# Exploring a nanobody's interface with a thioesterase domain-containing protein

The target was a thioesterase domain-containing protein from Negativicutes.

Target sequence: MDFPLTQRQQEIIRFYHLNPFIEYLHAAVVPKPDGTVELRLTIEPEHTNLYNIVHGGVLMTLVDTAMGAAALARNKKVVTMSLSMDFMHAVPLAKTIIATGICLHDGKHAMTLESEIKDEDGKIYAKGHGTFYVLGKFLEDEE

Starting nanobody, numbered sequentially along the chain: DVQLQASGGGSVQAGGSLRLSCVASQNVLANAQAGWYRQVPGSQRERVALIGTYRTYYAGSVEGRFTISRDNAKNSIYLQMNNLKPEDSAVYYCRALYYSDYWGQGTQVTVSS

The two are predicted to dock like this:
Amino acid sequence: MDFPLTQRQQEIIRFYHLNPFIEYLHAAVVPKPDGTVELRLTIEPEHTNLYNIVHGGVLMTLVDTAMGAAALARNKKVVTMSLSMDFMHAVPLAKTIIATGICLHDGKHAMTLESEIKDEDGKIYAKGHGTFYVLGKFLEDEE
Amino acid sequence: DVQLQASGGGSVQAGGSLRLSCVASQNVLANAQAGWYRQVPGSQRERVALIGTYRTYYAGSVEGRFTISRDNAKNSIYLQMNNLKPEDSAVYYCRALYYSDYWGQGTQVTVSS
Repeated sequence: MDFPLTQRQQEIIRFYHLNPFIEYLHAAVVPKPDGTVELRLTIEPEHTNLYNIVHGGVLMTLVDTAMGAAALARNKKVVTMSLSMDFMHAVPLAKTIIATGICLHDGKHAMTLESEIKDEDGKIYAKGHGTFYVLGKFLEDEE
Repeated sequence: DVQLQASGGGSVQAGGSLRLSCVASQNVLANAQAGWYRQVPGSQRERVALIGTYRTYYAGSVEGRFTISRDNAKNSIYLQMNNLKPEDSAVYYCRALYYSDYWGQGTQVTVSS
């Protein structure tokens, strides 16, 4: 890690690494120097169906989580209101995929975000768009 | 700057045991999901065992024979491998999922008939 993590970044990592569903997926939560948060997942057999094609729900979970993490990075605790996905390419077994949330609108009561599923070479496999309801601050003691 | 150092591999006859160790240069194993993968030349890496906060996962082919454990004070994970079979021969890699996806350099396990 080539940069110091802020308190908020440390709490985002803790929040997701204590999440039983994220542990079940074997996903990594990677904060970046520019303040974004990546979700990284290497595809394993339990992520795939009988034809070794990644379940769309796994990709939806990564996109939803990456968008939620982007909201937390802006100190906002959110719940998903809507999520739409475009699946463009099948993700093969053993591929490492990356999802990063990008905030499109940061409103007082609602946020609009997007995220893409890419591999390490930059090929895009899927894209999601979501709206989120703001429940309050993620960390109450921050300025 | 994070390094995972795997050790403990070697040659053993079928039915034998080995204990693999993986030590991190920084504290990346304490609150992370971590584990062991293996690879035979020409094949993809496959998961052998993972240890997390809530669950431990094993490949079906090793369940009941291998045990993963973690020592947070020593920044280490271990793989106790009992009743080894020739098909267990591979390079074993440790992995940590904290801040990023970290891999060790591997340690060779060779099981002869």

All structures and outcomes here came from model predictions, and none was measured experimentally.

## 1. Gly52Glu and Tyr54Gly

The first variant added an acidic side chain to the nanobody's CDR2 and removed a nearby aromatic ring. The starting design had no reliable docking position, so neither original residue had assignable contacts.

The pair was predicted to diminish binding. The variant could not be placed reliably either, leaving no structural explanation, and the starting design remained the parent sequence.

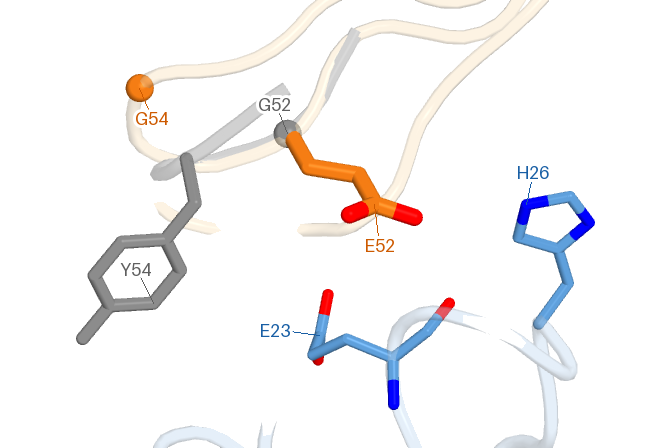
Gly52Glu and Tyr54Gly near target Glu23 and His26, with the old binder laid onto the new pose (old side chains gray, new ones orange, target residues blue). In every panel, a dashed line is a polar contact in that particular model; only those that persist from model to model count as bonds in the text.

## 2. Thr53Asn

This replacement exchanged a β-branched CDR2 threonine, which had no known contacts, for an amide.

The variant scored above the start and became the parent sequence. It docked convincingly, with the backbone of Asn53 hydrogen bonding to target Glu23. Asparagine tolerates backbone angles that threonine disfavors, so it may have helped the loop present its main chain to the carboxylate.

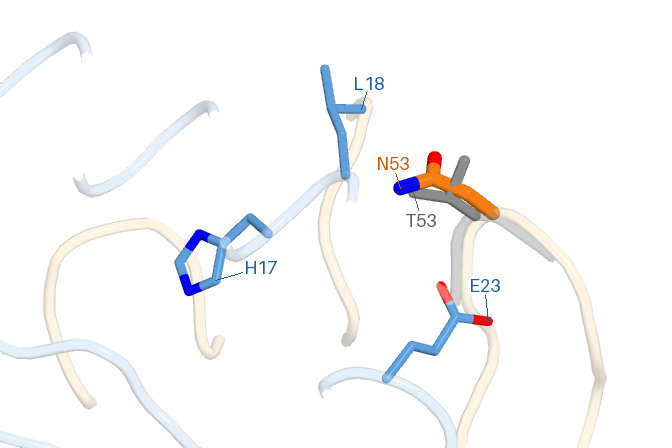
Thr53Asn with target His17, Leu18 and Glu23.

## 3. Gly52Arg

CDR2 Gly52, which only grazed target Glu23, was replaced with a long, positively charged arginine.

Affinity was expected to fall sharply, and the replacement was dropped. No dependable binding mode remained. A salt bridge to Glu23 might have looked attractive, but there was probably too little room for the side chain.

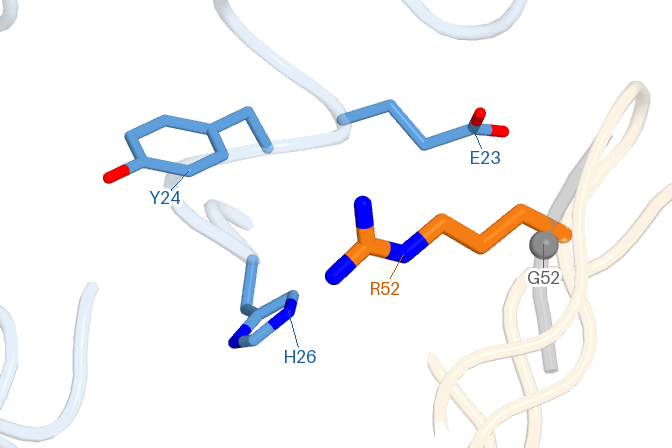
Gly52Arg with target Glu23, Tyr24 and His26.

## 4. Gln33Ile and Tyr98Leu

Both positions received aliphatic side chains. In CDR1, Gln33 had hydrogen bonded to the target's Glu23 backbone and to His26, which it also lay against. In CDR3, Tyr98 had rested on target His17.

This variant scored far below the parent sequence and lost its defined pose. Isoleucine cannot reproduce an amide's hydrogen bonds, and leucine offers histidine no flat ring. Either loss could have been responsible, and neither replacement was kept.

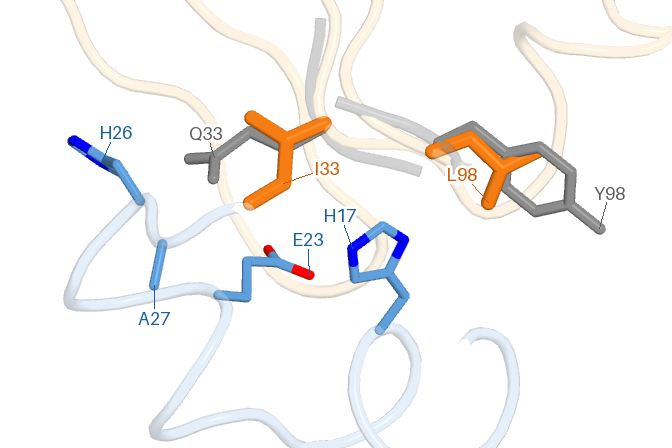
Gln33Ile and Tyr98Leu with target His17, Glu23, His26 and Ala27.

## 5. Asn53Leu

CDR2 Asn53, whose backbone bonded to target Glu23, became leucine, which is similar in shape but nonpolar.

The replacement was predicted to diminish binding greatly, so asparagine stayed. The docking became uncertain. Although leucine has the same backbone atoms, the loop may have needed asparagine's polarity or conformational preferences to position them.

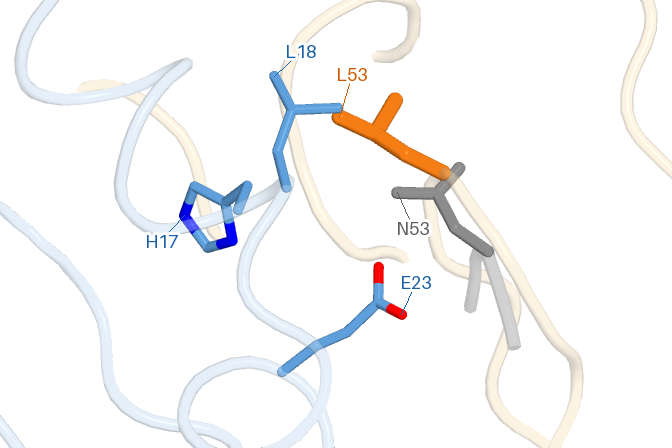
Asn53Leu with target His17, Leu18 and Glu23.

## 6. Tyr98Val and Tyr102Trp

In CDR3, Tyr98, which leaned on target His17, shrank to valine. Tyr102, only brushing target Met1, grew to tryptophan.

Together they were expected to reduce affinity and were set aside. No trustworthy pose emerged. Losing the ring at 98 was again a plausible cause, though its effect could not be separated from the accompanying replacement.

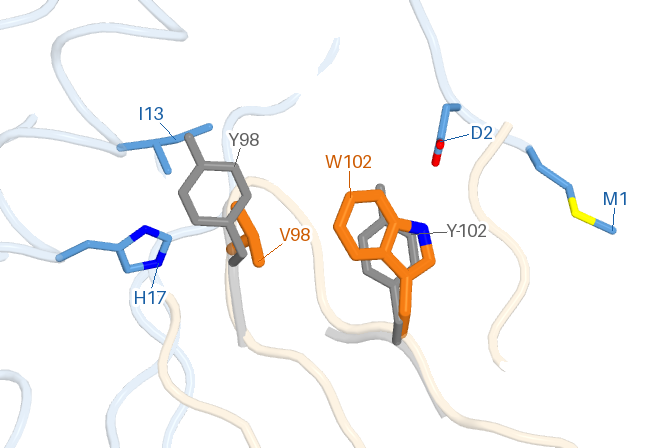
Tyr98Val and Tyr102Trp with target Met1, Asp2, Ile13 and His17.

## 7. Tyr99Thr

CDR3 Tyr99 lay against target Met1, Leu5 and Ile13. This variant put the much smaller threonine there.

Threonine was predicted to boost binding and joined the parent sequence. It kept Met1 and Ile13 as partners and traded Leu5 for Pro31. Elsewhere, nanobody Tyr37 met target Glu44, Arg95 formed a salt bridge with that same glutamate, and Leu97 settled against target His26. Removing the bulky ring may have let the whole nanobody seat more closely.

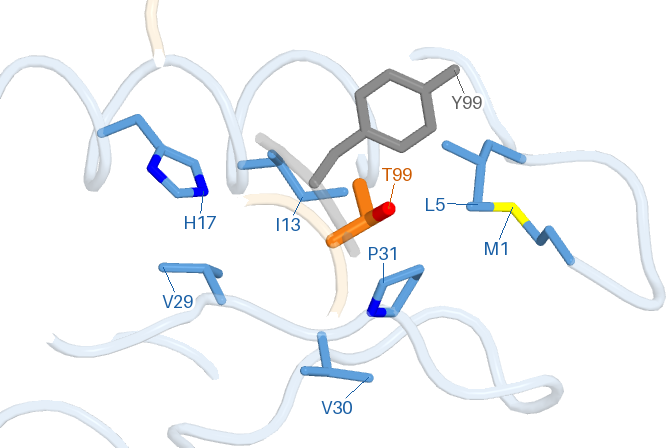
Tyr99Thr with target Met1, Leu5, Ile13, His17, Val29, Val30 and Pro31.

## 8. Asn53Ser

In the updated parent sequence, CDR2 Asn53 bonded to the backbone of target His17 while its own backbone bonded to Glu23. It was replaced with serine, a shorter polar residue.

Serine scored far below asparagine and was discarded. The variant had no credible docking position. With threonine and leucine also trailing asparagine, neither polarity nor shape alone seemed sufficient, and the amide's particular reach and geometry probably mattered.

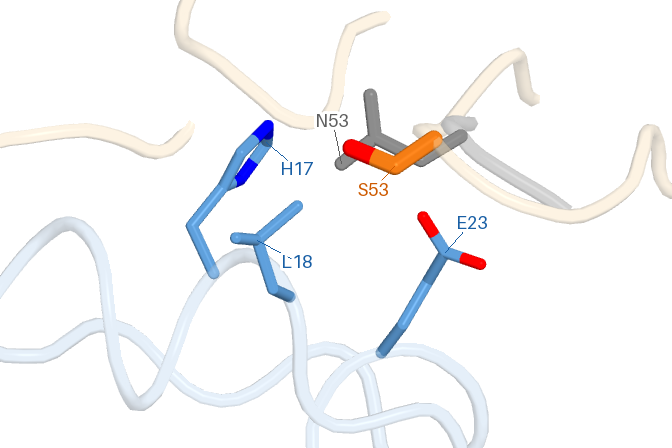
Asn53Ser with target His17, Leu18 and Glu23.

## 9. Gly52Ser

CDR2 Gly52, still at the edge of contact with target Glu23, was given a small hydroxyl side chain.

A large drop in affinity was expected, and the pose became unreliable, so glycine was retained. Since serine fared poorly just as arginine had, this spot may have lacked room for any side chain or required glycine's backbone freedom.

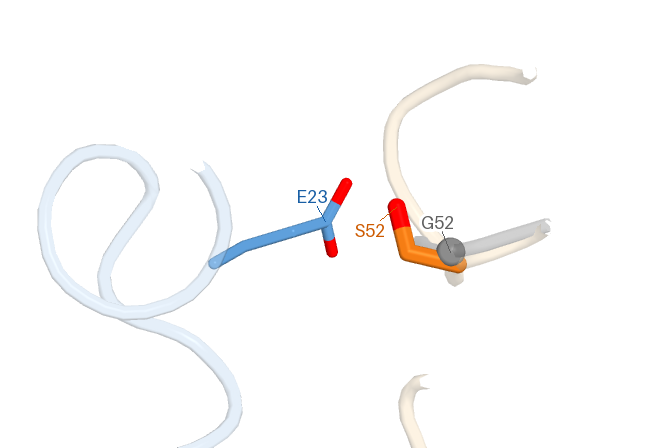
Gly52Ser near target Glu23, with the variant laid onto the earlier design's pose.

## 10. Asn53Ser and Thr99Tyr

This variant combined serine at CDR2 position 53 with the original tyrosine at CDR3 position 99. Asn53 had bonded to the target's His17 backbone and Glu23, while Thr99 had touched Met1, Ile13 and Pro31.

The combination was predicted to diminish binding severely and was not adopted. It could not be docked with confidence. Asn53Ser alone had done the same, so this showed only that tyrosine did not rescue it.

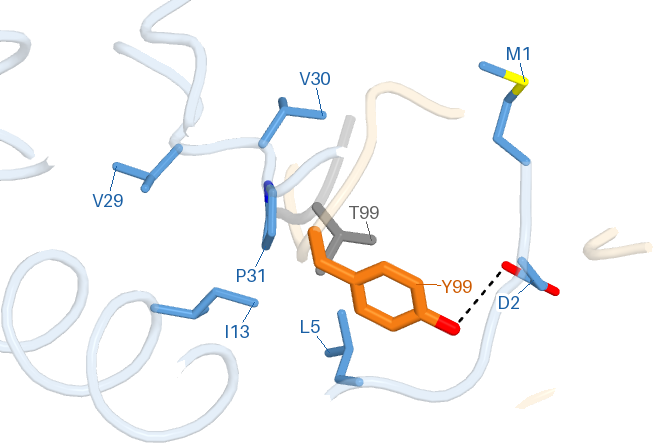
Thr99Tyr with target Met1, Asp2, Leu5, Ile13, Val29, Val30 and Pro31.

## 11. Gly52Leu and Tyr57Phe

In CDR2, leucine replaced Gly52 beside target Glu23, and Tyr57, which rested on target His26, lost its hydroxyl.

The variant fell far below the parent sequence, which stayed unchanged. Its placement was unresolved. Given the earlier results at 52, leucine was the likelier cause, but Tyr57Phe was never tested alone.

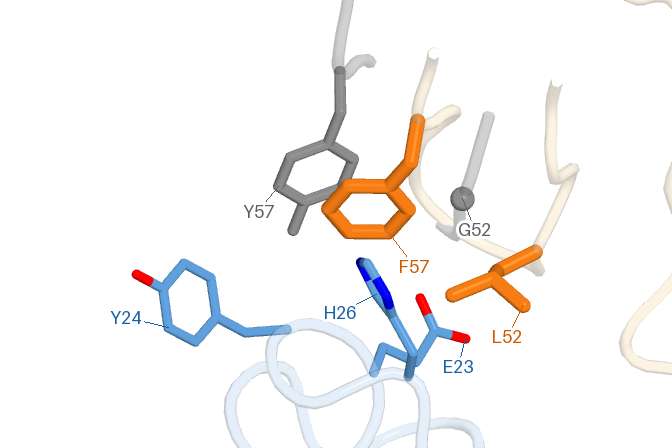
Gly52Leu and Tyr57Phe with target Glu23, Tyr24 and His26.

## 12. Ser100Gly

CDR3 Ser100 made only glancing contact with Ala28 and Val30 on a target strand. This replacement removed its side chain.

Glycine was expected to enhance affinity and was carried forward. It skimmed the same two residues. Nanobody Arg47 gained contact with target Glu46, while Tyr57 left target His26 and Thr99 left target Ile13. These shifts did not clearly explain the gain, though a more flexible CDR3 may have fitted the strand better.

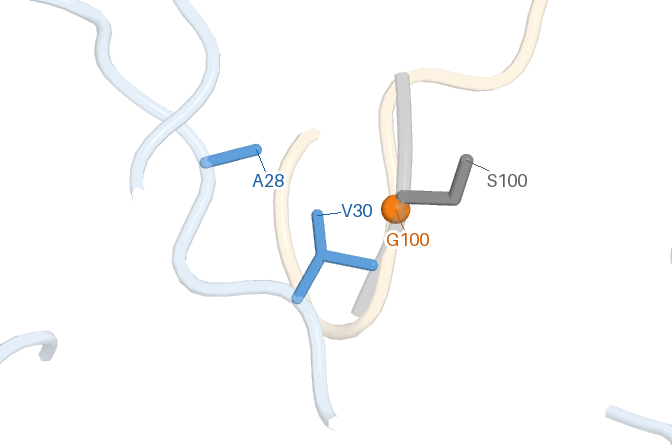
Ser100Gly with target Ala28 and Val30.

## 13. Tyr54Arg

CDR2 Tyr54 lay across target Leu18, Pro20 and Glu23. It hydrogen bonded to the Leu18 backbone and, through its own backbone, to Glu23. Arginine took its place.

Predicted binding diminished steeply, and tyrosine was kept. The variant had no well-defined pose. A flexible cation probably could not substitute for a ring that covered leucine and proline while holding a hydroxyl in bonding position.

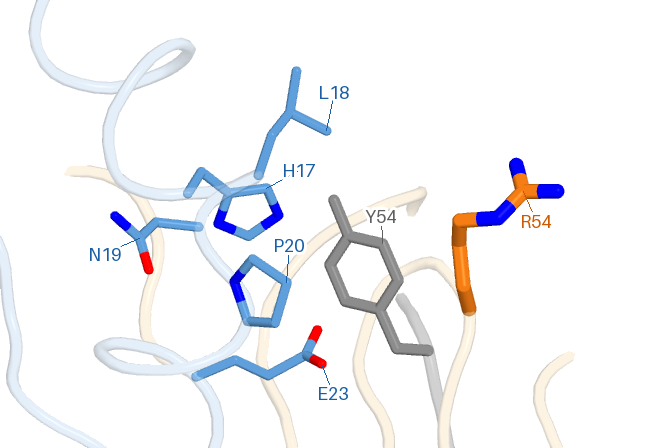
Tyr54Arg with target His17, Leu18, Asn19, Pro20 and Glu23.

## 14. Leu50Asn and Thr99Asp

CDR2 Leu50, which sat against target His26, became asparagine. CDR3 Thr99, then touching target Met1 and Pro31, became aspartate.

The double variant scored above the parent sequence and succeeded it. Asn50 stayed against His26, and Asp99 contacted Met1, Ile13 and Pro31, while nanobody Arg47 lost its packing with target Glu46. An amide may suit the polar histidine, and aspartate kept position 99 compact. However, the contacts gave no clear reason, and neither replacement could be credited alone.

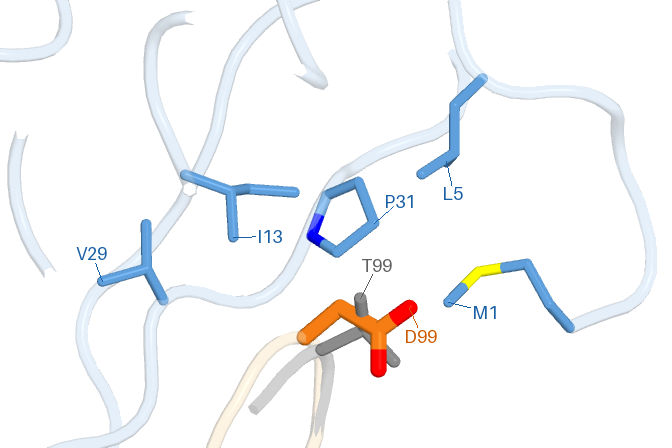
Thr99Asp with target Met1, Leu5, Ile13, Val29 and Pro31.

## 15. Leu97Ile

CDR3 Leu97, lying against target His26, was exchanged for its β-branched isomer.

This replacement was predicted to boost binding and entered the parent sequence. Ile97 kept His26 and also reached target Ala28. Moving the branch nearer the backbone probably filled the space between them better.

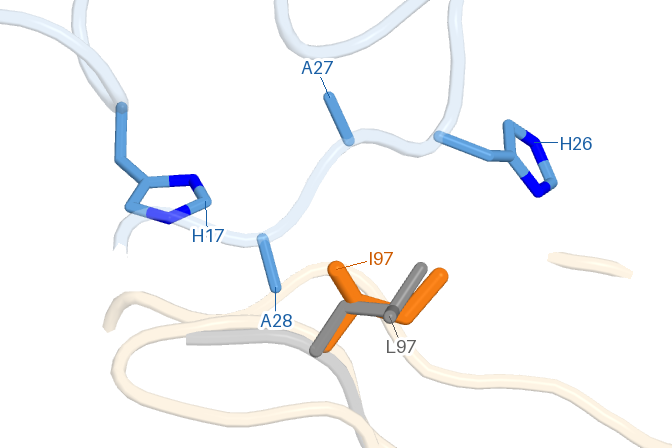
Leu97Ile with target His17, His26, Ala27 and Ala28.

## 16. Asp99Gly and Gly100Val

In CDR3, Asp99, now contacting target Met1 and Ile13, became glycine. Gly100, just within reach of target Ala28 and Val30, became valine.

The pair was expected to reduce affinity greatly and was not kept. Gly99 merely grazed target Ile13, Val29, Val30 and Pro31, and Val100 skimmed Val29 and Val30. Nanobody Asn31 and Asn53 gained hydrogen bonds to target His17, and Arg47 met target Glu44. However, Gln33 lost its bond to the target's Glu23 backbone and its packing on His26, and Tyr98 lost its backbone bond to His17. Either replacement may have shifted the loop and unsettled these anchors.

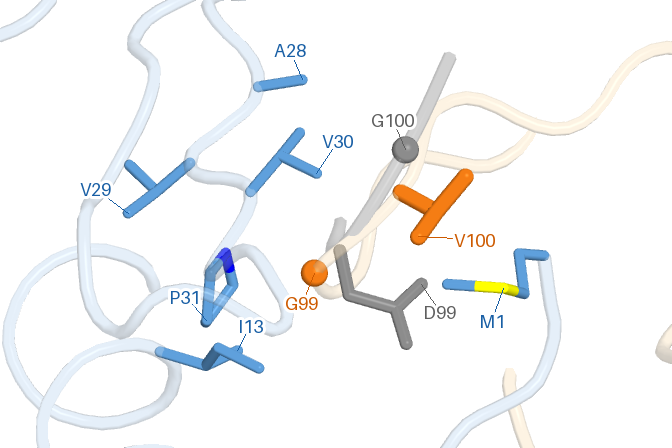
Asp99Gly and Gly100Val with target Met1, Ile13, Ala28, Val29, Val30 and Pro31.

## What the predictions favored

The best design was variant 15, carrying Leu50Asn, Thr53Asn, Leu97Ile, Tyr99Asp and Ser100Gly. It scored far above the start and had a confidently modelled interface.

Its sequence: DVQLQASGGGSVQAGGSLRLSCVASQNVLANAQAGWYRQVPGSQRERVANIGNYRTYYAGSVEGRFTISRDNAKNSIYLQMNNLKPEDSAVYYCRAIYDGDYWGQGTQVTVSS

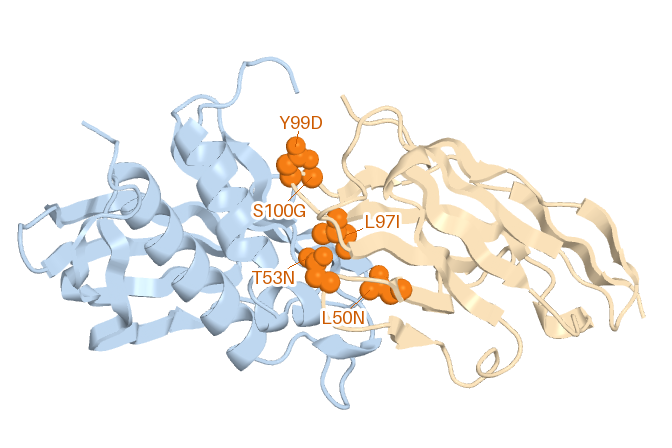
The whole final complex, with the target pale blue, the binder pale orange and side chains that differ from the start as orange spheres.

The modelled interface centered on target Glu23 and His26. The backbones of nanobody Asn53, Tyr54 and Arg55 all hydrogen bonded to Glu23, while Gln33, Arg47, Asn50 and Ile97 surrounded His26. Nanobody Arg47 and Arg95 formed salt bridges with target Glu44, and Arg47 also paired with Glu46, although neither arginine was varied.

In CDR2, the predictions favored glycine at 52, asparagine at 53 and tyrosine at 54 to cover target Leu18 and Pro20. In CDR3, they favored isoleucine at 97, a compact side chain at 99 and glycine at 100. Gln33 and Tyr98, the latter lying on target Ile13 and His17 and pairing backbones with Val29, also looked worth preserving, though they were changed only in double variants.

The predictions argued against any tested side chain at 52, substitutes for Asn53 and a bulky ring at 99. They also disfavored arginine at 52 or 54, despite the nearby target glutamate.